The binder covered a patch of O-acetyl-ADP-ribose deacetylase 1, from Amphibalanus amphitrite, where a glycine-containing loop ran into a helix and a second loop presented a tyrosine nearby. Lysines and an arginine lay among the nonpolar side chains of this surface.

The target had this sequence: MDSNVTMVSGDIFSCPSSHSMAHCISADCRLGKGIALTFKMKFGGVPEIRSQHCRPGEVAVLRRGERFIYALVTKQKYSDRPTYDTLRRSLHALKEHCVAHDVKHLAMPRIGCGLDRLSWDRVLAMIRSEFKDTSVKVEIYSL

The starting design, a helical minibinder of 65 residues, had this one: QRYTAEELRAIAREIFRYLKRNGASDIEALQRVSEILYEMAGDENDDLVEEVVEDLADEIRRANQ

Folding the sequences together gives this model.
Amino acid sequence: MDSNVTMVSGDIFSCPSSHSMAHCISADCRLGKGIALTFKMKFGGVPEIRSQHCRPGEVAVLRRGERFIYALVTKQKYSDRPTYDTLRRSLHALKEHCVAHDVKHLAMPRIGCGLDRLSWDRVLAMIRSEFKDTSVKVEIYSL
Amino acid sequence: QRYTAEELRAIAREIFRYLKRNGASDIEALQRVSEILYEMAGDENDDLVEEVVEDLADEIRRANQ
Repeated sequence: MDSNVTMVSGDIFSCPSSHSMAHCISADCRLGKGIALTFKMKFGGVPEIRSQHCRPGEVAVLRRGERFIYALVTKQKYSDRPTYDTLRRSLHALKEHCVAHDVKHLAMPRIGCGLDRLSWDRVLAMIRSEFKDTSVKVEIYSL
Repeated sequence: QRYTAEELRAIAREIFRYLKRNGASDIEALQRVSEILYEMAGDENDDLVEEVVEDLADEIRRANQ
């Protein structure tokens, strides 16, 4: 079976405007550093995300035109680190929303890496496992 | 040291303008402002830094619409 998860070289913010996007945030909805701040600059919606009252393991959803901007809530405070369990549960919630709303293309960065200190090999395996029986084309961007 | 929101905003604007004059994109400048403020102000000011950075991000987004 061909993988529906592919790697893309490039800036995630250059993805087609019809593609949904996902990134990670903390439940306290602080910008912190890194890509979450860029998402807030590009798409806004911080009050809308806060109003969803997501806990670690859940996903906040913004609709922007023909696509969704997803915020995976993987930790409680911006200074915490996610666990594999909260990331797995957030990925499951993400997948469920994507399937329910017929999302065709989903762009995301290499989530869980860098400052969050999760193993990319394990995170990638989770993404592949979660989406393998869906029609969602997951594109993972890196520069 | 404790800062006020007004002090942090003044610092953020000065850094942002400097970076923009020196060729940074809006995204690059915003990211650098955030990095500098968190490092400079220390943990006791994290709430104020977050507020200031969020306000700056909103200003940039509105200016680009």

All structures were computed, and each gain, loss or preservation of binding was a prediction rather than a measurement. Every design was made from and compared with the best so far, called the reference. All mutations were in the binder.

The first design introduced Asp47Arg + Glu50Ile into helix 3. The starting binder could not be placed reliably on the target, so neither residue had known partners. The predicted effect was negative, and the pair was dropped. The placement remained uncertain, leaving no contacts to explain the result.

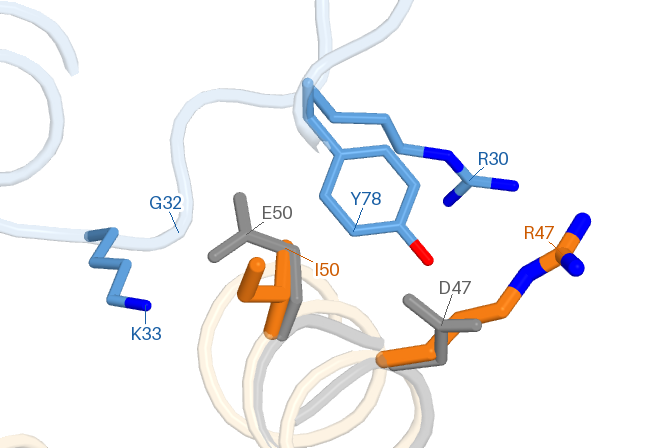
Glu50Ile + Asp47Arg near target Arg30, Gly32, Lys33 and Tyr78, with the old binder laid onto the new pose, old side chains gray, new ones orange and target residues blue. Dashes in these pictures mark polar contacts in a single prediction; some don't hold up in repeat predictions, and the text doesn't count them.

Arg61Glu reversed a charge near the end of helix 3, where the arginine likewise had no established contacts. This design was predicted to bind far better and became the reference. The binder now took a defined position, with Glu61 against target Met41. Because target Lys40 and Lys42 flanked that methionine, the mutation probably replaced repulsion with attraction.

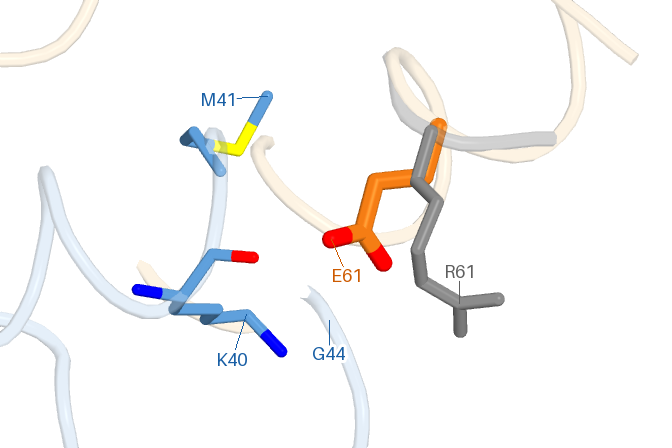
Arg61Glu with target Lys40, Met41 and Gly44, the old binder laid onto the new pose.

In Tyr38Lys + Asp47His, the helix 2 tyrosine had rested on target Lys33, while the aspartate had touched target Tyr78 and hydrogen-bonded to it, partly through backbone. The pair was expected to reduce affinity greatly and was discarded. The binding mode became uncertain. A lysine facing Lys33 may have been repelled, or histidine may have disturbed the bonds to Tyr78.

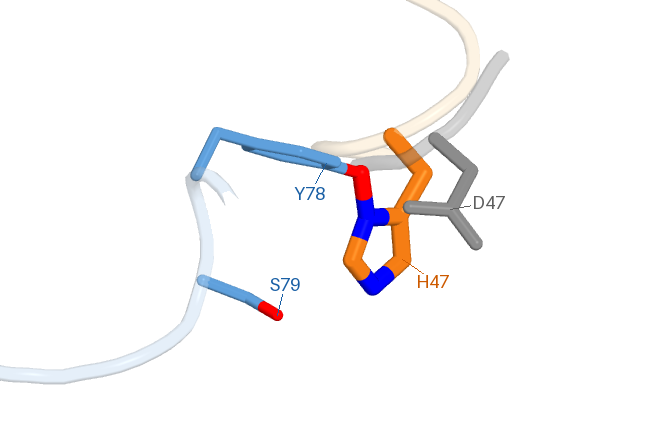
Asp47His with target Tyr78 and Ser79.

Glu54Asp shortened a helix 3 side chain that had lain against target Arg30 and Leu31, forming a salt bridge with the former and a hydrogen bond to the backbone of the latter. The predicted effect was negative, so glutamate stayed. Asp54 paired with target Lys40 instead, while binder Glu50 lost a bond to the Leu31 backbone and Glu61 left Met41. Charge alone apparently did not suffice without the reach to engage the loop.

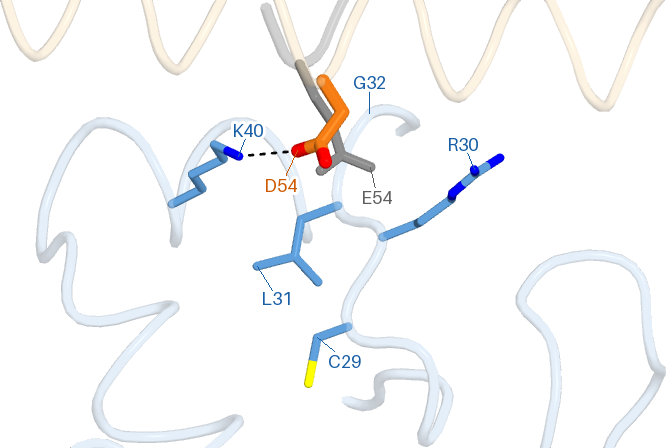
Glu54Asp with target Cys29, Arg30, Leu31, Gly32 and Lys40.

Tyr38Trp + Ala57Glu enlarged the ring on target Lys33 and charged a helix 3 position that had touched target Lys40. The design was predicted to bind worse and was set aside. With no dependable model of the complex, the loss could not be traced to either mutation.

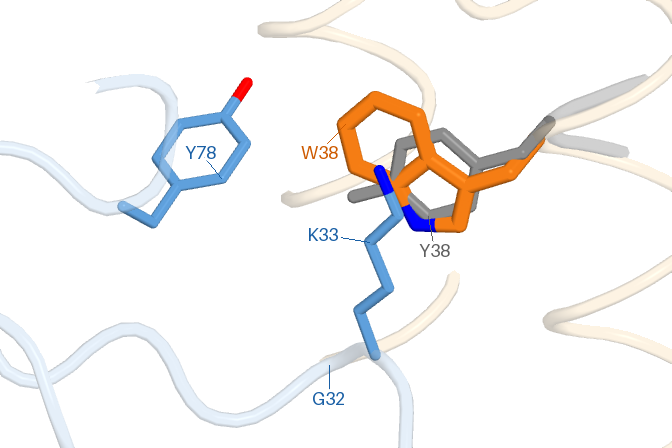
Tyr38Trp with target Gly32, Lys33 and Tyr78, the variant laid onto the earlier design's pose.

Ser34Asn + Asp58Phe replaced a helix 2 serine hydrogen-bonded to the backbone of target Gly32 and a helix 3 aspartate paired with target Lys40. A large drop in affinity was predicted, and the reference stood. The binder no longer docked convincingly. Phenylalanine could not form the salt bridge, and asparagine may have been too large beside the loop; either could have been responsible.

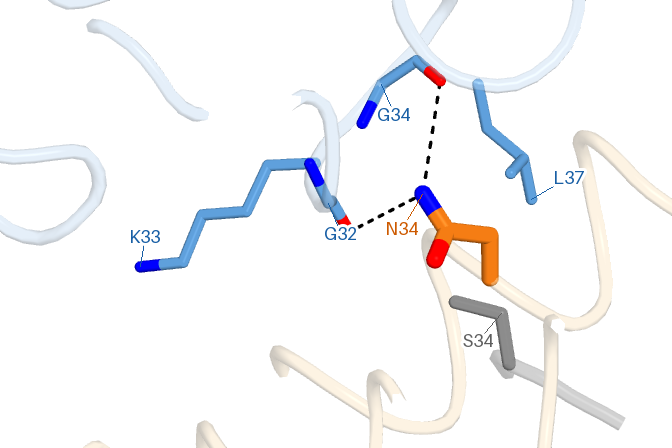
Ser34Asn with target Gly32, Lys33, Gly34 and Leu37.

Leu30Met altered a helix 2 residue that had leaned on target Leu37 and Met41. It was expected to enhance affinity and was carried forward. Met30 touched only Met41, which binder Ala57 now reached as well. The flexible, unbranched chain may have let both binder helices settle around the target's methionine.

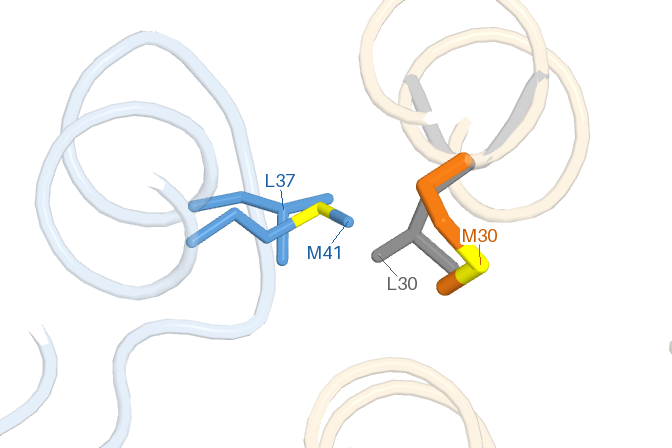
Leu30Met with target Leu37 and Met41.

Glu28Gln removed a charge from a helix 2 position with no lasting target contact. Predicted binding was essentially unchanged, and the mutation was not kept. Glutamine also stayed clear of the target, which probably explained the indifference.

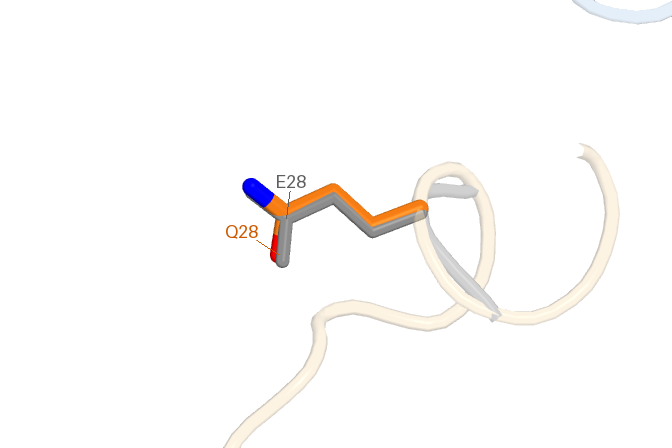
Glu28Gln, with no target residue close enough to be drawn.

Glu50Gln made the same exchange within the interface, where the glutamate had touched target Arg30, Gly32 and Tyr78 and hydrogen-bonded to the Gly32 backbone. The design was predicted to bind better and became the reference. Gln50 preserved all these contacts, and binder Asp46 came to lie against Tyr78. The glutamate had formed no salt bridge, so a neutral group was plausibly less costly to withdraw from water.

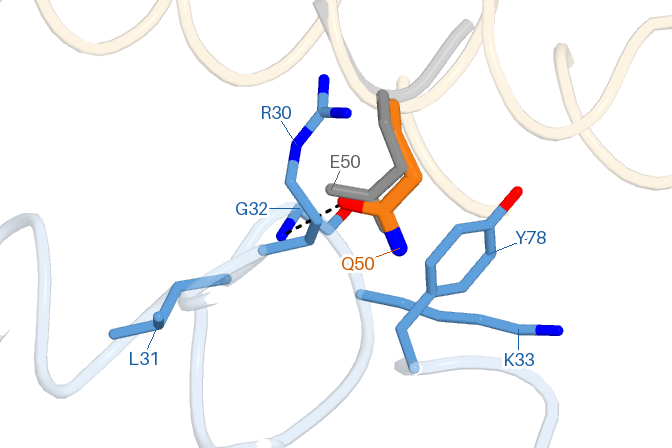
Glu50Gln with target Arg30, Leu31, Gly32, Lys33 and Tyr78.

Ser34Ala + Glu61Asp removed the hydroxyl bonded to the backbone of target Gly32 and shortened an acid that only grazed target Lys40 and Met41. The predicted effect was strongly negative, and both were rejected. No reliable complex emerged. The lost hydrogen bond was a plausible cause, consistent with the Ser34Asn design, although neither design changed the serine alone.

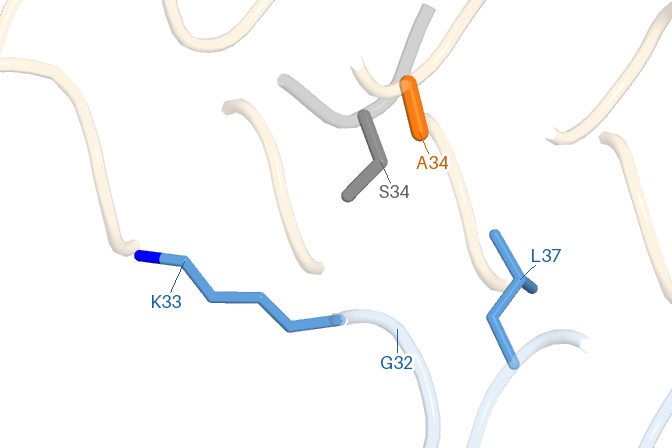
Ser34Ala with target Gly32, Lys33 and Leu37.

Gln31Arg lengthened a helix 2 residue that had hydrogen-bonded to target Thr38 and the backbone of Gly34. The predicted effect was neutral, so glutamine remained. Arg31 kept both bonds and added packing on target Gly34 and Leu37, while binder Ile60 reached Met41. Bringing positive charge toward a lysine-rich surface may have offset the extra contact.

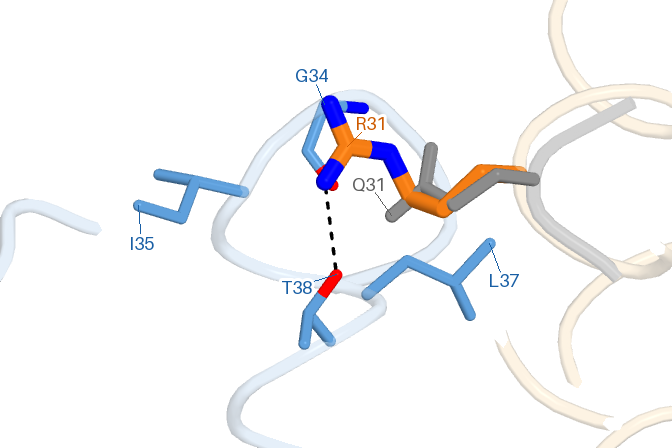
Gln31Arg with target Gly34, Ile35, Leu37 and Thr38.

Glu54Tyr put an aromatic ring in place of the acid that engaged target Arg30 and the Leu31 backbone. This design was predicted to bind far worse and was abandoned. Tyr54 lay against target Lys40 and Val46, and new bonds from binder Asp46 to Tyr78 and Glu61 to Lys40 did not compensate. As with aspartate, giving up the loop contacts seemed to be the cost.

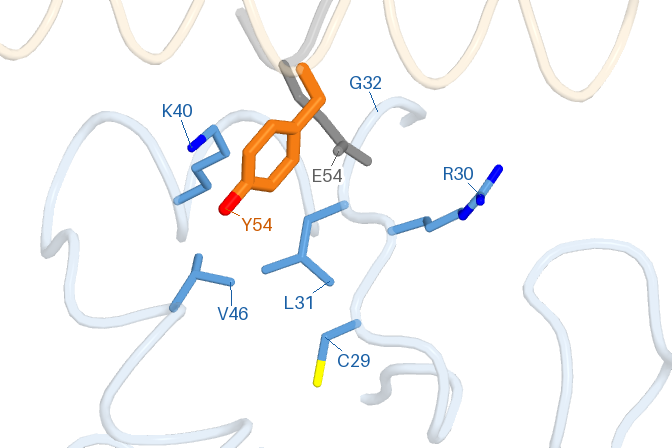
Glu54Tyr with target Cys29, Arg30, Leu31, Gly32, Lys40 and Val46.

Val53Thr exchanged a methyl for a hydroxyl in a helix 3 residue seated on target Gly32 and Leu37. It was expected to reduce affinity sharply, and valine was retained. Thr53 touched the same residues but made no hydrogen bond to the target. A polar group had probably been buried without a partner, a penalty that similar shape could not remove.

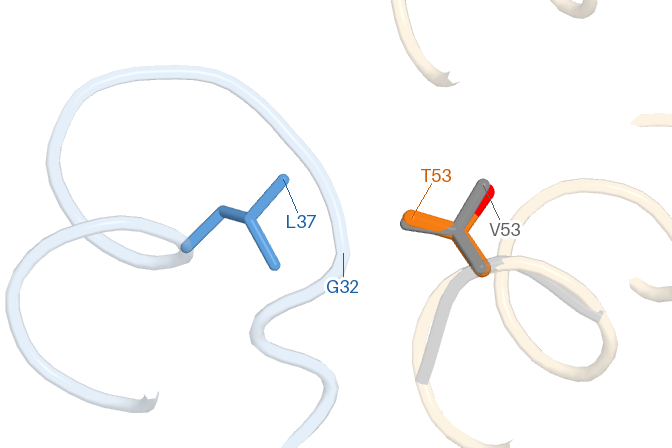
Val53Thr with target Gly32 and Leu37.

Tyr38Trp + Gln50Met changed the ring on target Lys33 and the amide that touched target Arg30, Gly32 and Tyr78 and bonded to the Gly32 backbone. The predicted effect was positive, and this design became the reference. Met50 kept the packing without the hydrogen bond, while Trp38 bonded to the Gly32 backbone and spanned Lys33 and Tyr78. Binder Asp46 gained a hydrogen bond to Tyr78, and Ile60 and Glu61 met target Met41 and Lys40, respectively. Tryptophan may have taken over the polar role, freeing position 50 to be nonpolar, though neither mutation was isolated. The earlier loss with Trp38 might therefore have reflected Ala57Glu or the different background.

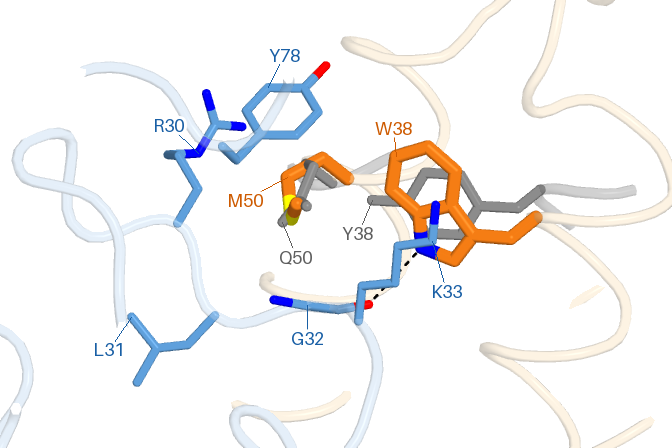
Gln50Met + Tyr38Trp with target Arg30, Leu31, Gly32, Lys33 and Tyr78.

Val53Ala + Ala57Leu shifted bulk along helix 3, from the valine on target Gly32 and Leu37 to the alanine on target Lys40 and Met41. The design was predicted to bind worse and went no further. Ala53 lost Leu37, which binder Leu57 and Met30 now touched. Binder Ile27 left target Thr38, and the hydrogen bonds from Gln31 to Gly34 and Asp46 to Tyr78 disappeared. A cavity at position 53, crowding at 57, or both may have displaced the helices.

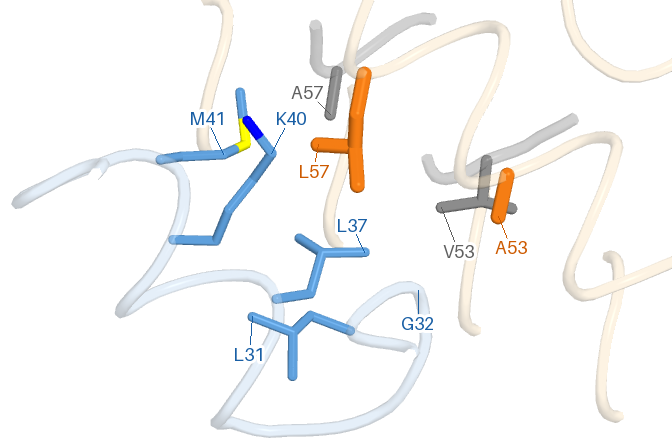
Ala57Leu + Val53Ala with target Leu31, Gly32, Leu37, Lys40 and Met41.

Ile27Ala + Ala57Ser trimmed a helix 2 residue lying across target Thr38, Met41 and Lys42, and added a hydroxyl beside target Lys40 and Met41. Affinity was expected to stay about the same, and the reference was kept. Ala27 only brushed its former partners, while Ser57 hydrogen-bonded to Lys40. Binder Asp46 lost its packing on Tyr78, and Glu54 its bond to Leu31. The new bond may have balanced these losses, or they may have mattered little.

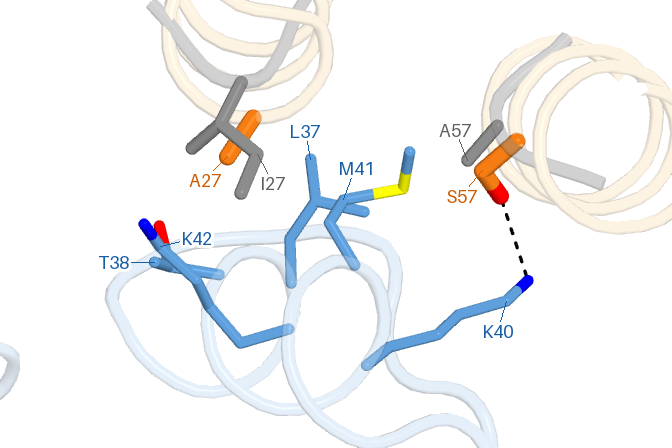
Ala57Ser + Ile27Ala with target Leu37, Thr38, Lys40, Met41 and Lys42.

Asp26Ser changed a helix 2 residue that made only glancing contact with target Met41. No appreciable change in binding was predicted, and it was not adopted. Ser26 was equally peripheral, the likely reason, although binder Ile27 lost target Thr38 and Gln31 lost its bond to Gly34.

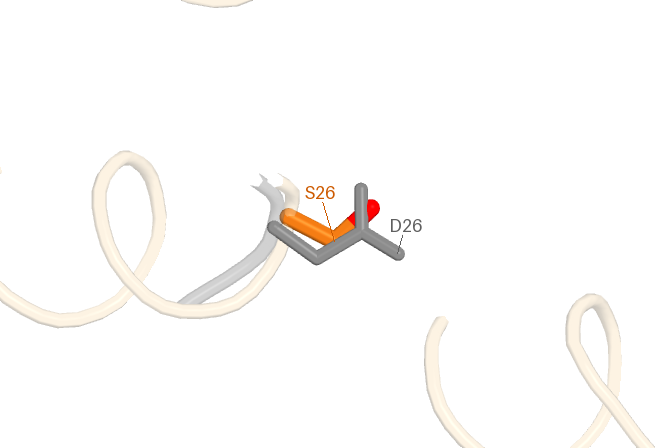
Asp26Ser, with no target residue near enough to be shown.

The best design overall carried Leu30Met + Tyr38Trp + Glu50Met + Arg61Glu. It had a confidently modelled interface and was predicted to bind far better than the start.

Its sequence was: QRYTAEELRAIAREIFRYLKRNGASDIEAMQRVSEILWEMAGDENDDLVMEVVEDLADEIERANQ

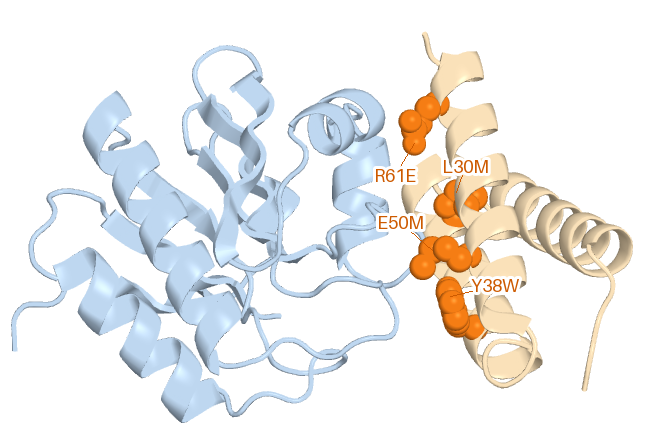
The final complex, with the target pale blue, the binder pale orange and the side chains that differ from the start as orange spheres.

The predictions favored a binder that met the target's charges with well-placed acids: Glu54, long enough to reach Arg30 and the Leu31 backbone, and Asp58 and Glu61 opposite Lys40. They favored nonpolar Val53 on target Gly32 and Leu37, and flexible Met30 on target Met41, which binder Ile27, Ala57 and Ile60 also surrounded. Position 50 did best uncharged, with methionine accompanied by Trp38 across target Lys33 and Tyr78. Hydrogen bonds completed the interface, from binder Ser34 and Trp38 to the Gly32 backbone, Gln31 to Gly34 and Thr38, and Asp46 and Asp47 to Tyr78.

The clearest features to avoid in the binder were arginine at position 61, a hydroxyl at 53, and a shorter or aromatic residue at 54. Paired mutations suggested, less firmly, preserving Ser34 and Asp47 and keeping position 57 small, whereas the substitutions at peripheral positions 26 and 28 made little predicted difference.